# Shaping a nanobody against an HPt domain-containing protein

The target is an HPt domain-containing protein from Nitrosopumilus sp.

Target sequence: MSDEFIKIATEEINEEISELDKLLSTCQNDANIFSSADKFQQHTHKIKGLSPMMGKEELDSFSAILDSLLKKMIGGMTINGIFNDMRDSVSLMKQSMSEPDCDLAEIKSRISKSLNNLK

Starting nanobody, numbered sequentially along the chain: EVQLVESGGGLVQPGGSLRLSCAASGFTFVEIYAAWFRQAPGKEREGVSGIFLFRGRTYYADSVKGRFTISSDNAKNTVYLQMNSLRPEDTAVYYCARVYYDDDDDRPSTVPEYWGKGTLVTVSS

Modelled complex:
């Protein structure tokens, strides 16, 4: 892949994370997350699509799990503590783009447990 | 099944223009990225231009900047390459490549890349 391709794809991912951050800034509780789940999902699905093109395996797997949870919330499921989980998720996504040793395992585990409990 | 149909190639004089089209059909996936590549006889395939479809960002090889323009029409599932001020060195088979992902995939996925069969552009007096 060319350097220009990699640069643009990285900018695209960072823009989607920035949009998540902006959405989150309009939320103050779990109910605000539920009411905006479709808007959050619009960005997580793009991050899921772009991440494999960059070889960002951890971000790819994390964004896919988060995207799945958001789809369930669009379908009417509610999750206690989702505001804090979304805040932590967005913060760690941002960190993962600049820190090569950023560990997403803990947040992935929290989101996965929430997703499994909805089954 | 995804089908890519390239068109618009042909014979043109130096300084002329052509518009290449790459129409896609039969897909249920989210389109991420499309690009044009070219291969002159006896040479390696090289990237010409690309477009990221979420935000419409474009890039161009230095040899075509200012002369070629990539664009998309999402309603028609078609990507275009407008080629102006053509030169003999632009002579090549031009290929469309398009990248999709399956929006229903809840796990990390390989993002498949699809290629057209190519359309010949000849720039000659």
């Amino acid at each position: 892949m060319s350097d220009e391709f990699i640069k643009i794809a990285t900018e695209e991912i960072n823009e989607e994370i920035s949009e998540l951050d902006k959405l989150l800034s309009t939320c103050q509780n779990d109910a605000n997350i539920f009411s905006s789940a479709d808007k959050f999902q619009q960005h997580t699905h793009k991050i899921k699509g772009l991440s494999p093109m960059m070889g960002k395996e951890e971000l790819d797997s994390f964004s896919a799990i988060l995207d799945s949870l958001l789809k369930k919330m669009i379908g009417g499921m509610t999750i206690n503590g989702i505001f804090n989980d979304m805040r932590d998720s967005v913060s760690l996504m941002k960190q993962s783009m600049s820190e090569p040793d950023c560990d997403l395992a803990e947040i992935k585990s929290r989101i996965s447990k929430s997703l499994n409990n909805l089954k | 099944e995804v089908q890519l149909v390239e068109s618009g190639g042909g014979l043109v004089q130096p300084g002329g223009s052509l518009r290449l089209s790459c129409a896609a059909s039969g897909f249920t996936f989210v389109e991420i990225y499309a690009a044009w590549f070219r291969q002159a006889p006896g040479k390696e395939r090289e990237g010409v231009s690309g477009i990221f479809l979420f935000r419409g960002r474009t890039y161009y090889a230095d040899s075509v900047k200012g002369r070629f323009t990539i664009s998309s029409d999402n309603a028609k599932n078609t990507v275009y390459l407008q080629m102006n001020s053509l030169r003999p060195e632009d002579t090549a088979v031009y290929y469309c490549a398009r990248v999709y992902y399956d929006d229903d995939d809840d796990r990390p996925s390989t993002v498949p890349e699809y290629w057209g069969k190519g359309t010949l552009v000849t720039v000659s007096s």

Every structure and effect described here comes from computational prediction rather than measurement.

## Nonpolar contacts across the three loops

Trial 1 makes the swap p.Val111Leu in the binder's CDR3, and predicted affinity goes down. Val111 rests against target Pro52. Leucine may be too long for that spot, but the variant cannot be placed reliably on the target, so this is only an inference. Valine stays.

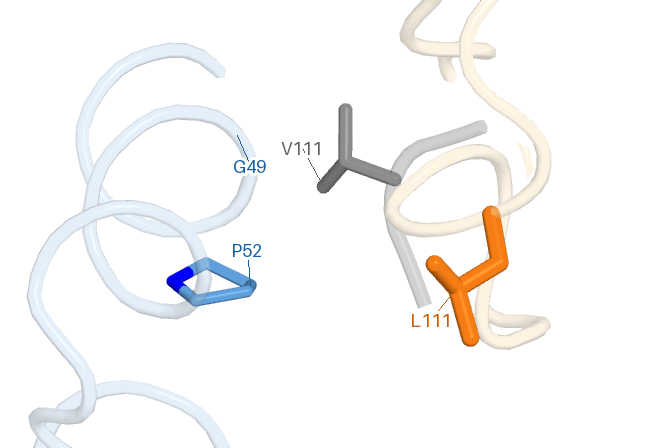
The swap p.Val111Leu, laid onto the earlier design's pose, with the old side chain gray, the new one orange and target Gly49 and Pro52 blue. Only one of the repeated predictions is pictured each time, with dashes for its possible hydrogen bonds; some don't hold up in repeat predictions, and the text doesn't count them.

Trial 2 combines p.Phe54Tyr and p.Tyr59Phe in CDR2. The thing to know about this pair is that it greatly weakens the predicted interaction. Phe54 lies against target Lys46 and Leu50, and Tyr59 against target Glu4 and Ile8. One ring gains a hydroxyl and the other loses one, but with no dependable model of the new complex, neither swap can be singled out. Both are dropped.

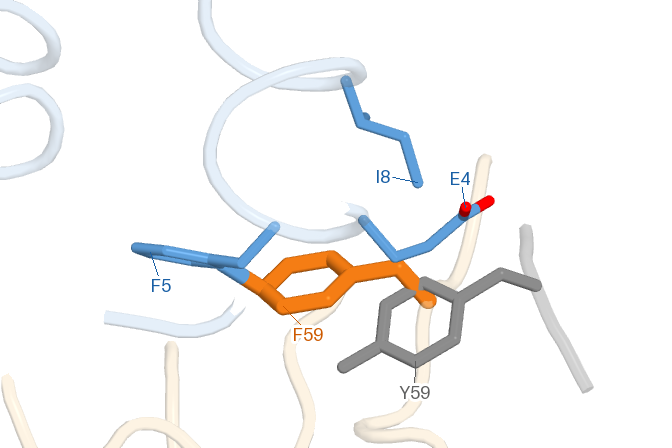
The swap p.Tyr59Phe beside target Glu4, Phe5 and Ile8.

With p.Val30Ile and p.Ile32Leu in CDR1, the binder of trial 3 is predicted to underperform the best design so far, still the starting one. Val30 touches target His45, while Ile32 meets target Gly49 and Met53. The new contacts are uncertain. Both swaps preserve hydrophobic character, which suggests a problem of shape, and neither is kept.

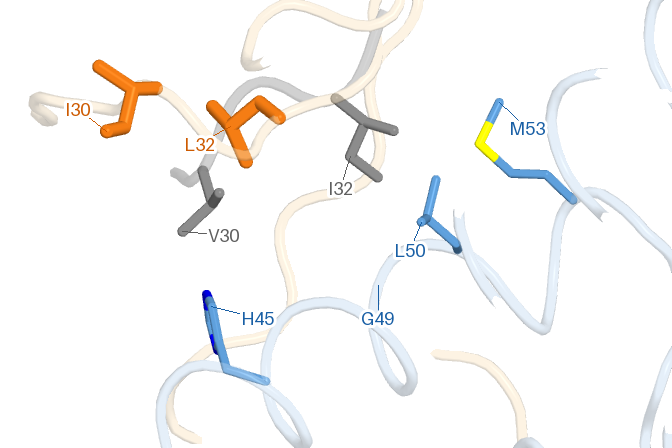
The swaps p.Val30Ile and p.Ile32Leu with target His45, Gly49, Leu50 and Met53.

## Around target Phe5, Ile8 and Asp60

Trial 4 introduces p.Tyr59Ile in CDR2 and p.Ser109Gly in CDR3, and modelled binding is stronger than for the best design so far. Ile59 keeps the contacts with target Glu4 and Ile8 and adds target Phe5, a natural partner for a branched hydrocarbon. Ser109 only grazes target Pro52 and Asp60, whereas Gly109 hydrogen-bonds to Asp60 through its backbone, perhaps helped by glycine's flexibility. Elsewhere, binder Tyr101 stops leaning on target His45. Either swap could supply the gain, and both are carried forward.

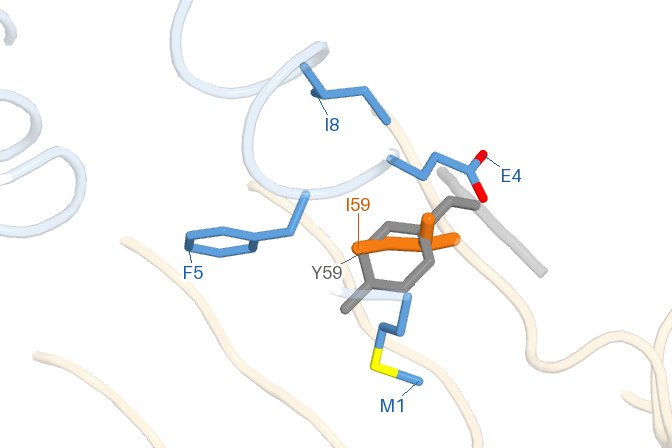
The swap p.Tyr59Ile among target Met1, Glu4, Phe5 and Ile8.

Trial 5, p.Phe52Ile with p.Gly109Phe, is a large predicted regression from the best design so far. Phe52, in CDR2, covers a hydrophobic patch formed by target Phe5, Ile8 and Ala9, and Gly109 bonds to target Asp60. The variant has no trustworthy placement. Losing the ring at 52 or crowding the loop at 109 could each be responsible, and both swaps are discarded.

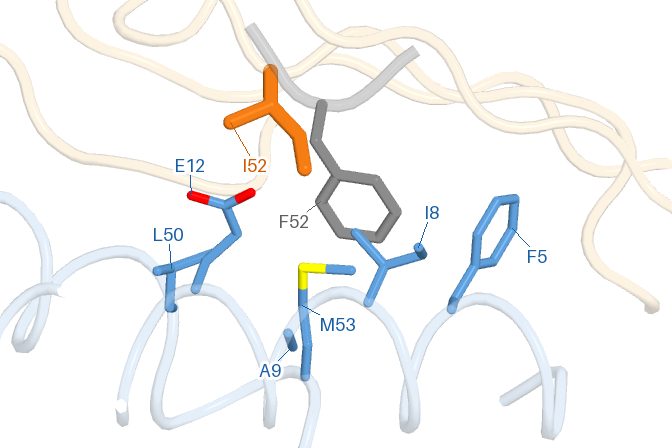
The swap p.Phe52Ile facing target Phe5, Ile8, Ala9 and their neighbours.

Trial 6 pairs p.Phe52Tyr with p.Ile59Lys, and predicted affinity falls sharply. Both original side chains touch target Phe5 and Ile8, so the pair plausibly brings a hydroxyl and a charge to a surface that prefers hydrocarbon. No reliable structure is available to confirm this, and the pair is dropped.

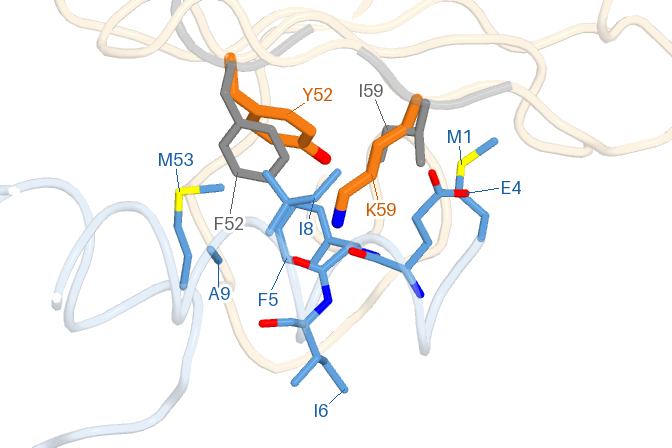
The swaps p.Phe52Tyr and p.Ile59Lys, laid onto the earlier design's pose, near target Glu4, Phe5, Ile8 and Ala9.

## CDR3 and the helix bearing target His45

Trial 7 makes p.Tyr101Trp, which leaves the predicted interaction about where it is. In the best design so far, Tyr101 hydrogen-bonds to target Lys48 and sits against both Lys48 and Gly49. Tryptophan retains only the packing with Lys48, and binder Pro108 loses touch with target Asp60. The contacts do not explain why these losses cost so little. The swap is not adopted.

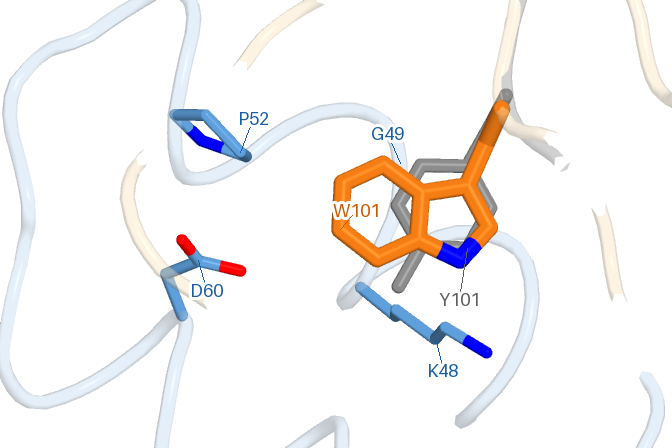
The swap p.Tyr101Trp with target Lys48, Gly49, Pro52 and Asp60.

With p.Tyr101Phe in place, the binder of trial 8 is expected to outbind the best design so far. Removing the hydroxyl gives up the hydrogen bond to target Lys48, and the ring now settles against target His45 and Gly49. A nonpolar fit beside His45 seems to be worth more than that bond, possibly because a polar group must shed water to enter an interface. Phe101 is carried forward.

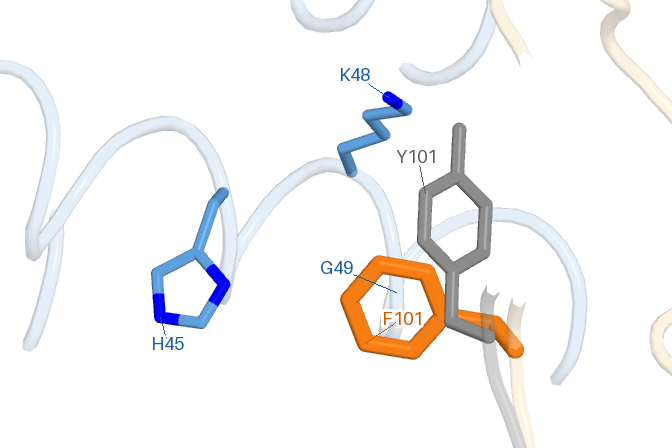
The swap p.Tyr101Phe beside target His45, Lys48 and Gly49.

Trial 9 makes p.Pro112Tyr, and computed binding is stronger than for the best design so far. Neither residue holds a steady contact with the target, so the contacts do not explain the gain. Replacing proline relaxes a backbone constraint and might let CDR3 settle differently. Tyr112 is kept.

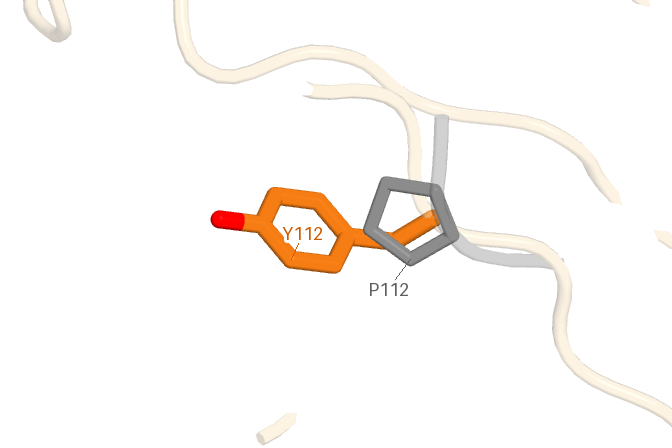
The swap p.Pro112Tyr, with no target residue close enough to be drawn.

Trial 10, p.Arg107Ser, brings essentially no predicted change from the best design so far. Neither arginine nor serine engages the target consistently at this CDR3 position, which may be why losing a long, charged side chain matters so little. Arg107 stays.

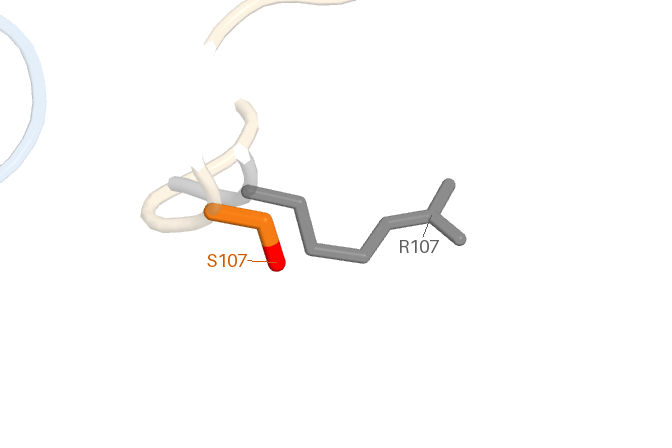
The swap p.Arg107Ser, with no target residue near enough to show.

Trial 11 combines p.Phe101Trp and p.Asp103Pro, and predicted affinity drops. Phe101 by now touches target His45, Lys48 and Gly49, and tryptophan does the same. Asp103 touches and hydrogen-bonds to target His45, and holds target Lys48 and Lys71 through both salt bridges and backbone hydrogen bonds. Proline keeps only the backbone bond to Lys71. Losing this network probably outweighs relief from the like charge of nearby target Asp67, although the proline swap is not tested alone. Neither swap is kept.

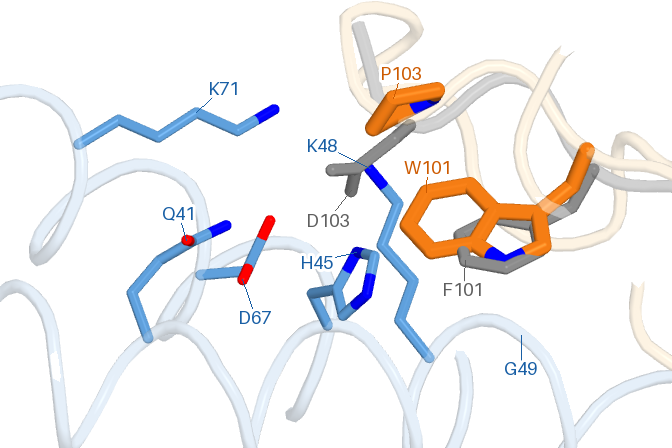
The swaps p.Phe101Trp and p.Asp103Pro among target His45, Lys48, Gly49, Asp67 and Lys71.

## Binder position 52 and the target's first helix

Trial 12 joins p.Tyr33Leu in CDR1 with p.Phe52Gly, and the pair greatly weakens the modelled interaction. Leu33 keeps tyrosine's contacts with target Phe5 and Met53 and adds Ile8. Gly52, with no side chain to cover the hydrophobic patch, only brushes target Ile8 and Glu12.

The binder shifts, bringing its Ala35 against target Phe5 and forming backbone hydrogen bonds from its Arg55 and Gly56 to target Glu12. Meanwhile binder Ile32 leaves target Gly49, and binder Arg57 loses both target Ile8 and its salt bridge to Glu12. The new contacts apparently fail to compensate, and both swaps are dropped.

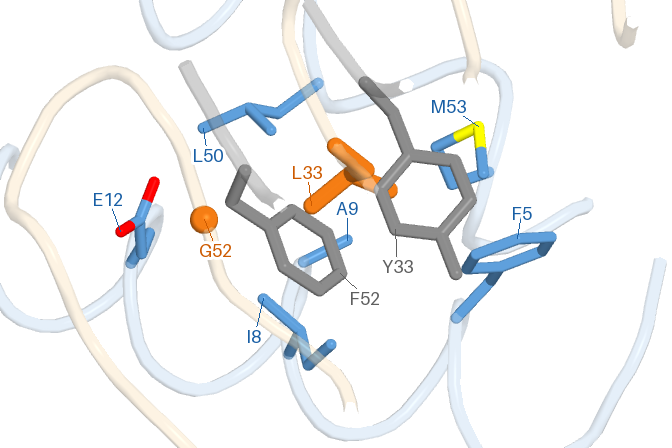
The swaps p.Tyr33Leu and p.Phe52Gly with target Phe5, Ile8, Glu12 and Met53.

With p.Phe52Tyr alone, the binder of trial 13 is predicted to fall far short of the best design so far. Tyr52 still touches target Phe5, Ile8 and Ala9, reaches Glu12 and Leu50, and hydrogen-bonds to the backbone of Phe5. Elsewhere, binder Asp106 loses its hydrogen bond to target Ser68. These contacts hardly explain so large a loss, though burying the hydroxyl in a tight space may be costly. This swap could also account for trial 6, leaving the effect of Lys59 unknown. Phe52 stays.

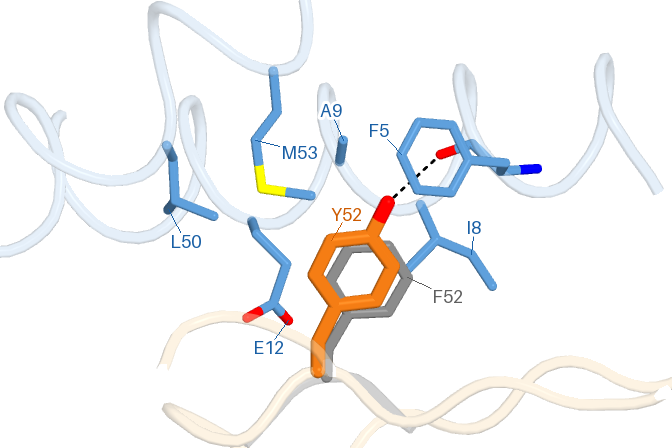
The swap p.Phe52Tyr beside target Phe5, Ile8, Ala9, Glu12 and Leu50.

Trial 14 makes p.Phe52Thr and p.Val111Ile, and predicted binding is far weaker than for the best design so far. Ile111 meets target Pro52 just as valine does. Thr52 touches target Ile8 and hydrogen-bonds to Glu12, but gives up Phe5 and Ala9. Binder Ile32, Arg57 and Ile59 lose contact with target Gly49, Ile8 and Phe5, respectively. Binder Asp104 gains a backbone hydrogen bond to target Lys48, and binder Asp105 a salt bridge to target Lys71. The missing ring is the likelier cause, though the pair cannot establish that. Both swaps are discarded.

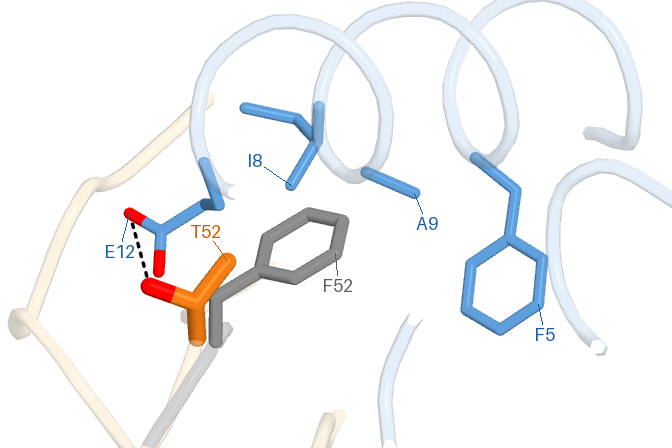
The swap p.Phe52Thr facing target Phe5, Ile8, Ala9 and Glu12.

Trial 15, p.Phe52Ser, is a steep predicted decline from the best design so far. Serine trades all of the ring's packing for a hydrogen bond to target Glu12. The binder repositions, and its Tyr33 moves onto target Ile8 and Ala9, while its Ile32, Arg57 and Ile59 part from target Gly49, Ile8 and Glu4, respectively. Since one swap does all this, Phe52 probably anchors the surrounding interface as well as covering its own patch. It is retained.

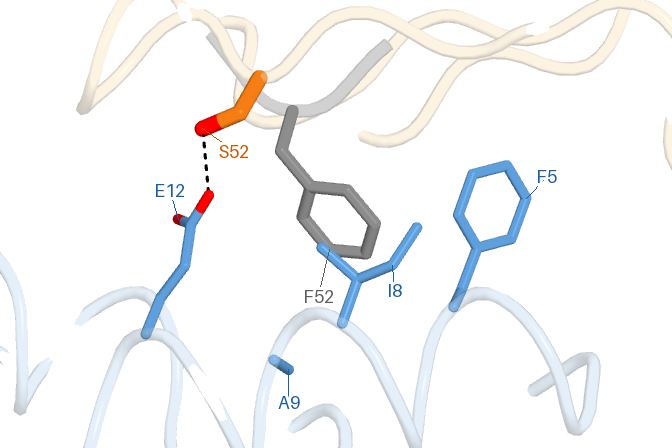
The swap p.Phe52Ser near target Phe5, Ile8, Ala9 and Glu12.

## Binder position 101 and target Gly49

Trial 16 makes p.Phe101Met, and predicted affinity is about flat. Methionine keeps the contacts with target His45 and Gly49 but not Lys48, and binder Asp103 loses its backbone hydrogen bond to that lysine. A flexible nonpolar chain seems able to stand in for the ring here. With no clear gain, Phe101 stays.

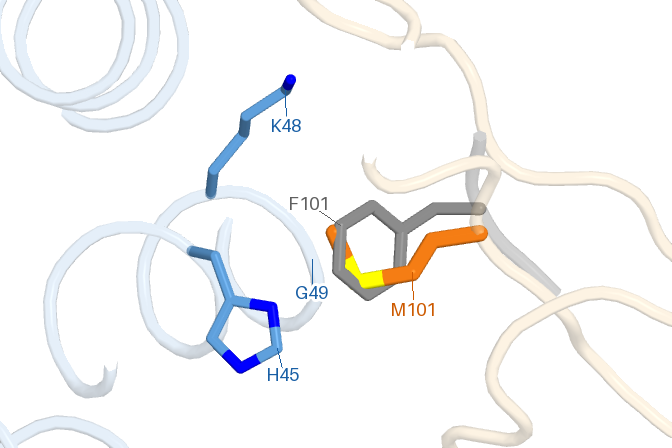
The swap p.Phe101Met with target His45, Lys48 and Gly49.

## The whole interface

The best design overall carries p.Tyr59Ile, p.Tyr101Phe, p.Ser109Gly and p.Pro112Tyr. It is predicted to bind far better than the starting design, and its interface is modelled with confidence.

Final sequence: EVQLVESGGGLVQPGGSLRLSCAASGFTFVEIYAAWFRQAPGKEREGVSGIFLFRGRTIYADSVKGRFTISSDNAKNTVYLQMNSLRPEDTAVYYCARVYFDDDDDRPGTVYEYWGKGTLVTVSS

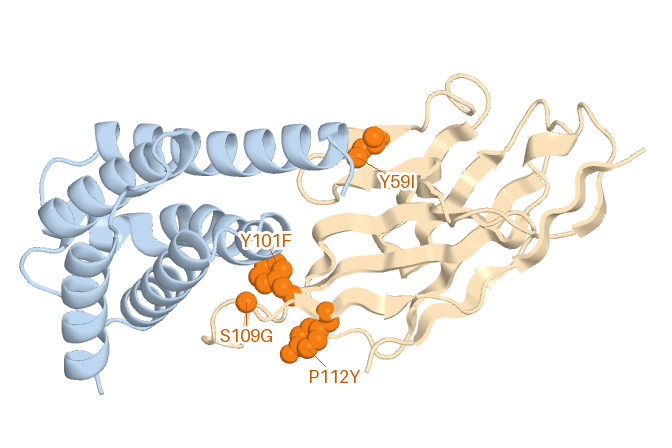
The final complex, with the target pale blue, the binder pale orange and the side chains that differ from the start as orange spheres.

Above all, the predictions favor phenylalanine at binder position 52, against target Phe5, Ile8 and Ala9. Around it, binder Ile32, Tyr33 and Phe54 extend the nonpolar cover to target Leu50 and Met53, while binder Arg55 and Arg57, never swapped, pair with target Glu11, Glu12, Glu15 and Glu16. Isoleucine at 59 and glycine at 109 are favored as a pair.

In CDR3, the predictions favor a nonpolar side chain at 101, either phenylalanine or methionine, beside target His45 and Gly49. They also support aspartate at 103 for target Lys48 and Lys71, valine over leucine at 111, and tyrosine over proline at 112 despite its lack of steady contact.

The changes to avoid are shrinking Phe52 or giving it a hydroxyl and, less certainly, dismantling the network around Asp103. On this target's hydrophobic patch, the predictions favor a well-fitted nonpolar ring over an added hydrogen bond.